# Tuning a helical minibinder against a DinB-like protein

The starting design was a 90-residue minibinder against a DinB-like domain-containing protein from an unclassified Geomicrobium.

Target sequence: MQHDAFINDEVTQLCRLNDTTLTAPIAPEKWSIKEIIGHMYYWDGYLCEHVLPYIEESVSLPEFPSHDEFNQKAMEKIQRRSPKEVLQQFLRQRRKLITAFSKHPDSLVFTIREGLEDVPYTIQQLRHDFLEHDEHHLLQIRQFLSDRSVDSPNS

Starting binder: QKRLSAFEEAARERELRRELKRLRAKMDTNPGDAEIRRELRKVIRKLDIVFMPHFPDFFKRRLRRFLKNLGSASRAEIKRLIFFLRWYLQ

Predicted starting complex, target first:
Amino acid sequence: MQHDAFINDEVTQLCRLNDTTLTAPIAPEKWSIKEIIGHMYYWDGYLCEHVLPYIEESVSLPEFPSHDEFNQKAMEKIQRRSPKEVLQQFLRQRRKLITAFSKHPDSLVFTIREGLEDVPYTIQQLRHDFLEHDEHHLLQIRQFLSDRSVDSPNS
Amino acid sequence: QKRLSAFEEAARERELRRELKRLRAKMDTNPGDAEIRRELRKVIRKLDIVFMPHFPDFFKRRLRRFLKNLGSASRAEIKRLIFFLRWYLQ
């Protein structure tokens, strides 16, 4: 869990940016910072609500939602929220997620349905996959902010 | 001196996401693993070559280790990696 703390530290710093920066798409046809963090917020919520409370050795968990449908619903749900509200919601949800993961040993094995097969996971694998996804998004955000600074001197 | 445009990177990511989606769907209708493994190897190599300036070294090593062991990976392990990559490239 120590390596997860930098995610919340970085998102806390993002709360200091103005709303225009937080709502600008990071690239053509890509999400804004608000939308990226909202996307992460809803997937964290899915784990907290539908996965981690129900981990049992003898029962396979339901298949993860479709990426496109889940993400589209997430975008619709955050549409009217301010970017800072979304970032604050993420920070609270991520603290719940960290607590939820800590209730299970890293080596605990469970299965999630994928089509006609049960796919095995460990707690460690699931947590690590989410962390790598977070790091990828944060690298994209850092690049966007760096590009704005270089491309707009004196503003 | 300019970086690749953000538009070009987004287009490469969309293409790779579409390839992974198609490949995952093919697993549901195709019992043979050899074609799936060949196609996944190509997608992972494209990730390594096209996108690597922006990936952390640890992630790159994870993908390369998977490629090395792809011949012995189970269908479940392949499905897990495809789900992760599709999610990672969002």

The binder's fourth helix supplied much of the interface, laying F83, W87 and Y88 against a target surface rich in aromatic rings and histidines, including W43, F64, H67, H133 and H136. Around this patch, binder lysines and arginines paired with acidic target residues. All structures and effects were computed rather than measured, with each effect based on a prediction model's scoring of the interface.

## 1. R3M and K21F

Binder R3, in a loop, had no lasting target contact, while K21 in helix 1 formed a salt bridge with target D68. The mutant was predicted to bind worse and was dropped. Neither new side chain engaged the target steadily. Losing the salt bridge was a plausible cause, though the substitutions were not tested separately.

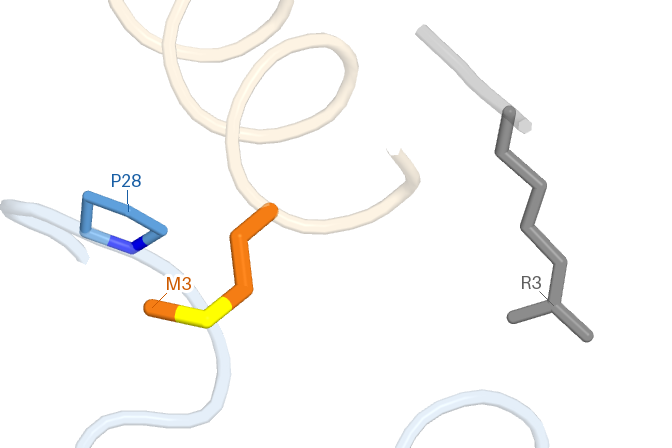
R3M near target P28, with the old binder laid onto the new pose; the old side chain is gray, the new one orange and target residues blue. Only one of the repeated predictions is pictured each time, with dashes for its possible hydrogen bonds; a bond that most other predictions lack is treated as absent in the text.

## 2. F55N

F55, in the binder loop before helix 3, rested against target H136. The predicted effect was neutral, so the starting design stayed. N55 touched target L139 instead, and binder F51 took over the contact with H136, which may have offset the missing ring.

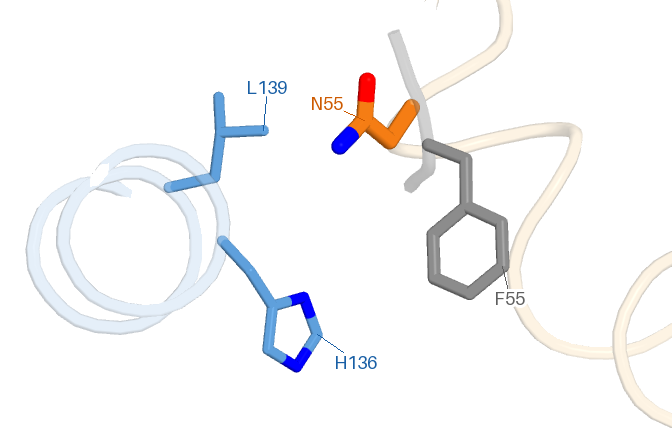
F55N with target H136 and L139.

## 3. F83Y

Binder F83 in helix 4 lay against target F64 and H67. Tyrosine was inferior by the score and was not kept. It retained both contacts, reached target E114 and hydrogen-bonded to H67, but binder K79 lost its hydrogen bond to the E114 backbone. Accommodating the hydroxyl may have cost the neighbours more than the new bond returned.

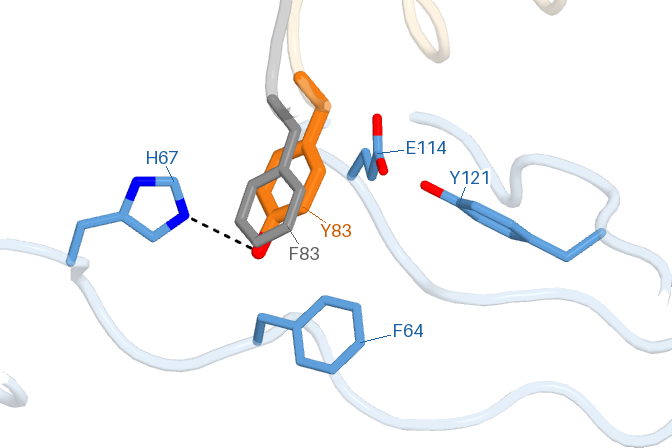
F83Y among target F64, H67, E114 and Y121.

## 4. R80Y and Q90N

Binder R80 in helix 4 lay across target V119 and Y121 and hydrogen-bonded to the P120 backbone. The binder's last residue, Q90, touched target W31 and hydrogen-bonded to N71. The predicted effect was strongly negative, and both substitutions were discarded. The mutant could not be placed reliably on the target, leaving no contacts to show which change mattered.

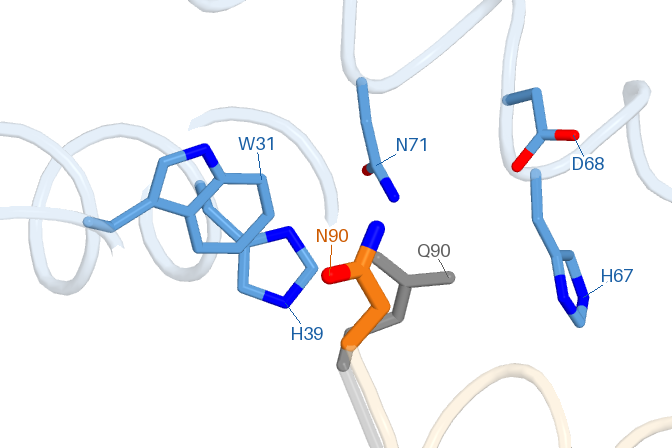
Q90N with target W31, H39 and N71.

## 5. Y88F and L89K

Binder Y88, at the end of helix 4, contacted target E132, H133 and H136, whereas its neighbour L89 had no steady partner. This pair was predicted to bind worse and was set aside. F88 kept only H136, K89 merely grazed target K30, and binder Q90 lost its bond to target N71. A looser fit at the binder's tail was a possible reason.

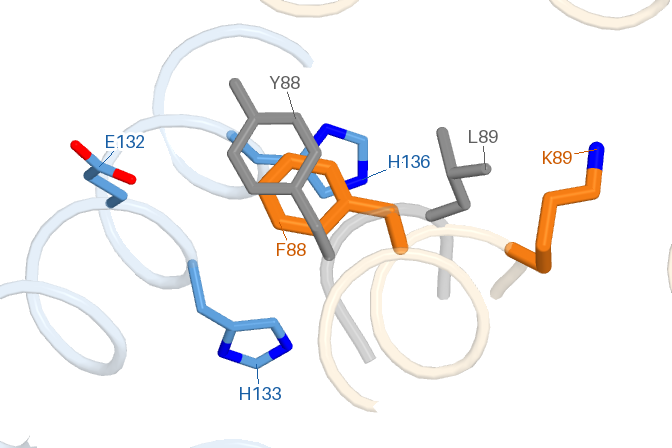
Y88F and L89K beside target E132, H133 and H136.

## 6. R80E and Y88M

In helix 4, binder R80 held the target strand from V119 to Y121, and Y88 met target E132, H133 and H136. The mutant was far inferior by the score and was rejected. No dependable binding arrangement emerged. Glutamate cannot donate arginine's hydrogen bond and might be repelled by this acidic target, but Y88M could also have contributed.

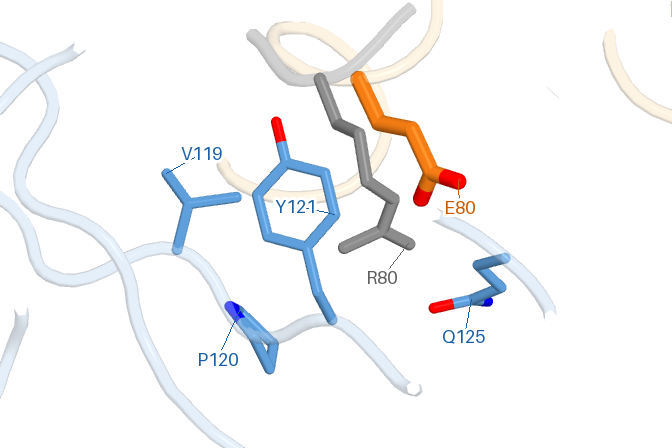
R80E laid onto the earlier design's pose, with target V119, P120, Y121 and Q125.

## 7. R3E and A76K

Binder R3 lacked a steady contact, and A76, early in helix 4, touched target V119. Predicted binding was essentially unchanged, leaving the starting design as the best design so far. K76 reached target E117 and P120 and hydrogen-bonded to the D118 backbone. Binder R80, however, lost its bond to P120, so gains and losses may have cancelled.

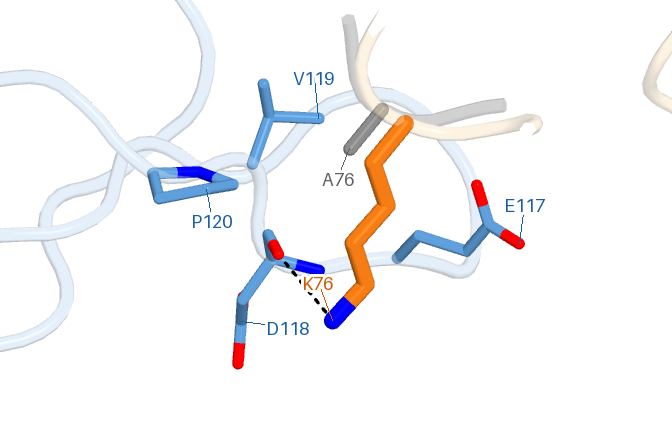
A76K beside target E117, D118, V119 and P120.

## 8. Q90R

The binder's terminal Q90 leaned on target W31 and hydrogen-bonded to N71. With arginine the predicted effect was positive, and this mutant became the best design so far. R90 kept W31, and binder F83 gained a backbone hydrogen bond to target H67. Arginine often lies favorably against tryptophan, but the contacts did not clearly explain the gain: the N71 bond vanished, and the new positive charge sat near target K30.

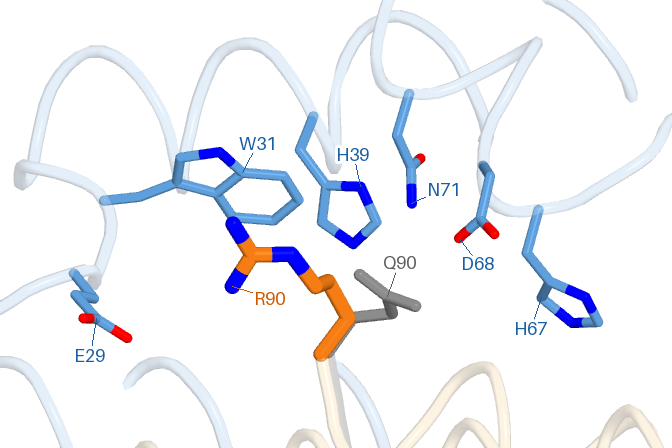
Q90R with target E29, W31, H39 and N71.

## 9. W87L and R90I

Binder W87 in helix 4 sat among target W43, H67, F130 and H133, while R90 touched target W31 close to K30. The mutant was predicted to bind better, and both substitutions were carried forward. L87 kept the larger ring's partners and made a backbone hydrogen bond to target H133. I90 nestled against target W31, H39 and H137, with a backbone hydrogen bond to K30. Compact nonpolar side chains probably fitted these rings well while removing a charge repulsion, though neither could be credited alone.

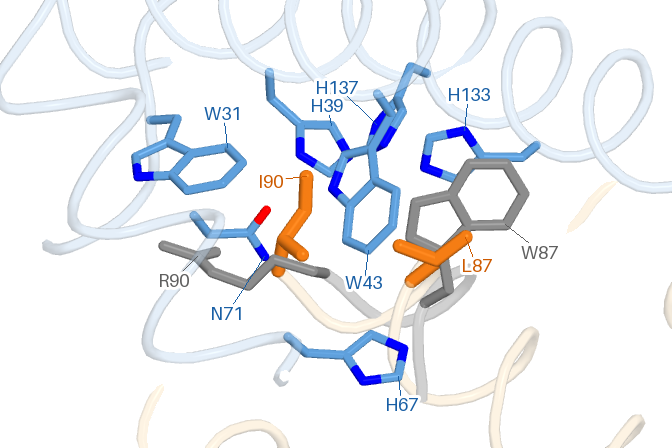
W87L and R90I among target W31, H39, W43, H67, H133 and H137.

## 10. A76V

The small binder residue A76 in helix 4 contacted target V119. Valine was inferior by the score, so alanine stayed. V76 added contacts with target E117 and P120, while binder R24 lost a salt bridge to target E63. Size alone seemed an unlikely cause, since lysine had been tolerated in an earlier design. Valine's branching next to the backbone may have suited the helix poorly.

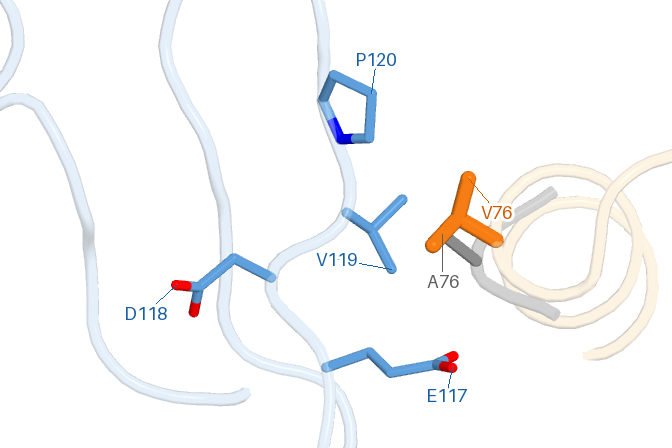
A76V against target E117, V119 and P120.

## 11. A76H and F84I

Along binder helix 4, A76 touched target V119, and F84 lay against target Y121, D129 and F130. The predicted effect was negative, and neither substitution was retained. H76 added target P120, but I84 reached only D129. Losing the aromatic packing was a likely cost, although histidine may have shared responsibility.

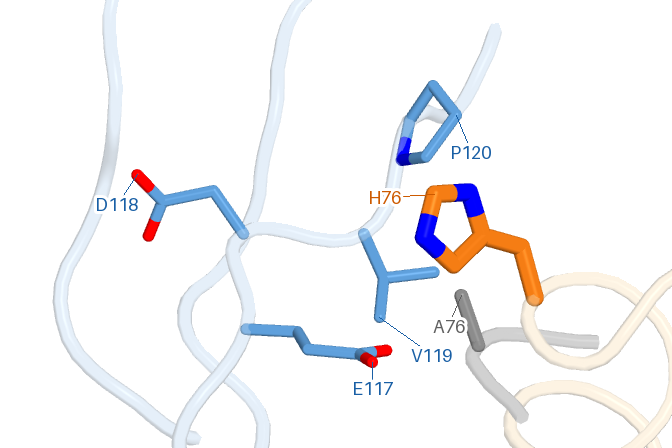
A76H near target E117, D118, V119 and P120.

## 12. R86D and I90F

Binder R86 in helix 4 rested on target H67, and the terminal I90 fitted among target W31, H39 and H137. This mutant was predicted to bind far worse and was abandoned. D86 hydrogen-bonded to H67, while F90 kept W31 but exchanged H39 and H137 for target H67 and D68. Binder F83 also lost target W43. The ring may have been too bulky for isoleucine's niche, but the charge reversal at position 86 could have mattered too.

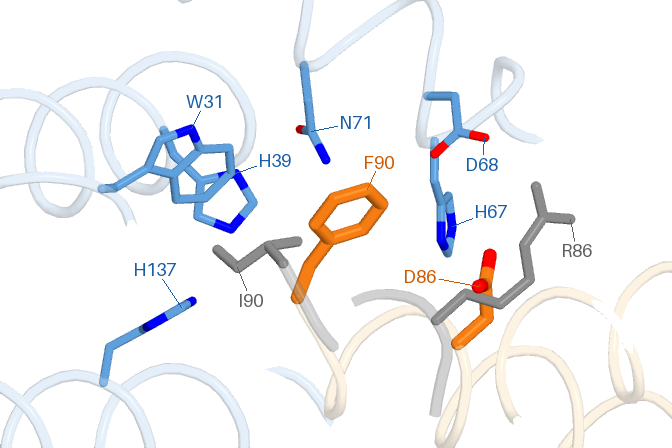
R86D and I90F with target W31, H39, H67, D68 and H137.

## 13. R38Q and F55N

Binder R38 in helix 2 made no persistent target contact, and the loop residue F55 lay on target H136. Superior by the score, this mutant became the best design so far. Q38 remained unengaged, while N55 hydrogen-bonded to H136 and touched target L139, and binder F51 again met H136. F55N alone had been neutral in the starting design, where that hydrogen bond was absent. The gain could therefore have reflected the altered tail, R38Q or their combination with N55.

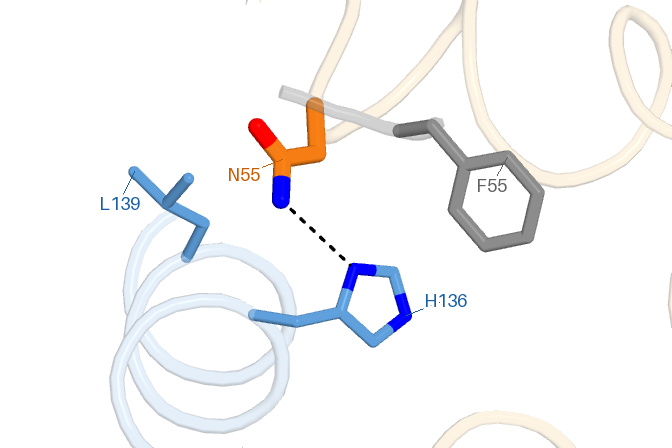
F55N alongside target H136 and L139.

## 14. R62N

From helix 3, binder R62 formed salt bridges with target D129 and E132. Asparagine had a negative predicted effect, and arginine was kept. N62 managed only a hydrogen bond to E132, suggesting that this acidic pair favored a long, positively charged partner.

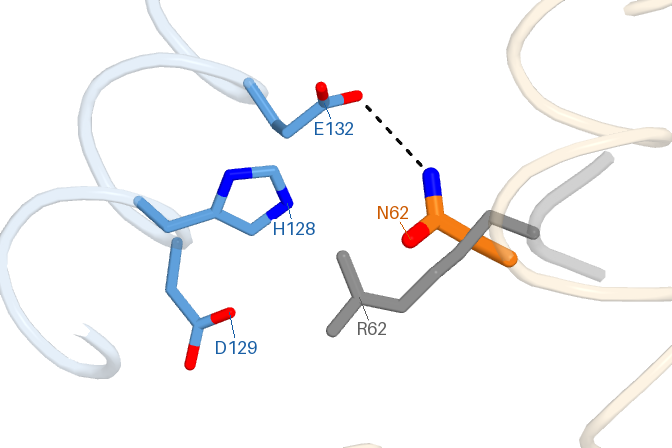
R62N facing target H128, D129 and E132.

## 15. N55L

The binder's loop residue N55 hydrogen-bonded to target H136 and touched L139. The leucine mutant was predicted to bind worse and was not adopted. L55 found no stable contact, although binder P56 regained target L139. Leucine resembles asparagine in size but lacks its amide, so the hydrogen bond was probably useful in this design.

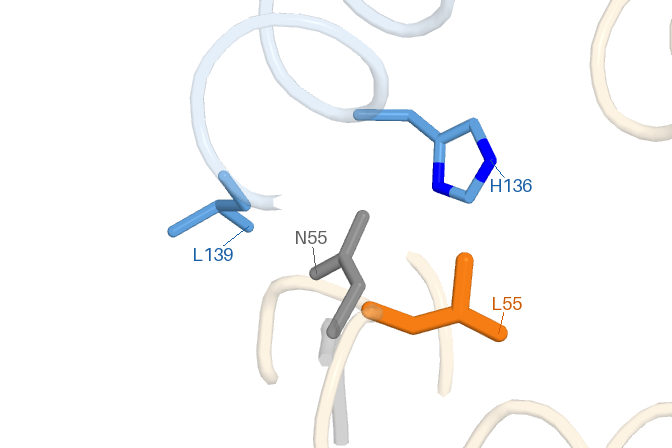
N55L near target H136 and L139.

## The final design and what the target wants

The best design overall was mutant 13, carrying R38Q, F55N, W87L and Q90I relative to the start. It was predicted to bind far better than the starting design, with a confidently modelled interface.

Final binder: QKRLSAFEEAARERELRRELKRLRAKMDTNPGDAEIRQELRKVIRKLDIVFMPHNPDFFKRRLRRFLKNLGSASRAEIKRLIFFLRLYLI

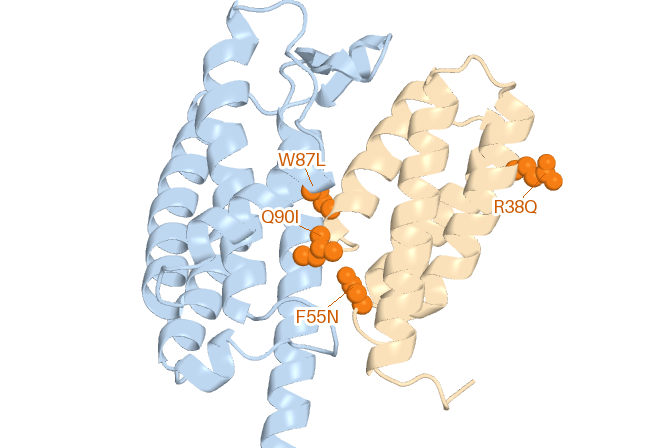
The whole final complex, with the target pale blue, the binder pale orange and side chains that differ from the start as orange spheres.

The predictions favored a largely nonpolar face on binder helix 4 and its tail. That meant phenylalanines at 83 and 84, leucine at 87 among target W43, H67, F130 and H133, tyrosine at 88, and isoleucine at 90 against target W31, H39 and H137. Apart from F83, these preferences rested on paired substitutions.

Around that face, the predictions favored arginine at binder position 62 for target D129 and E132, asparagine at 55 for target H136, and alanine over valine at 76. Binder K21, paired with target D68, and R80, on the target's V119 to Y121 strand, also appeared worth preserving. Both mutants that replaced R80 lost a reliable pose, though each carried a second change.

The changes to avoid, by these predictions, were a hydroxyl at 83, leucine at 55, loss of the positive charge at 62, and aspartate at 86 combined with phenylalanine at 90. Extra contacts alone were a poor guide, since Y83 and V76 each touched more of the target yet lowered predicted binding.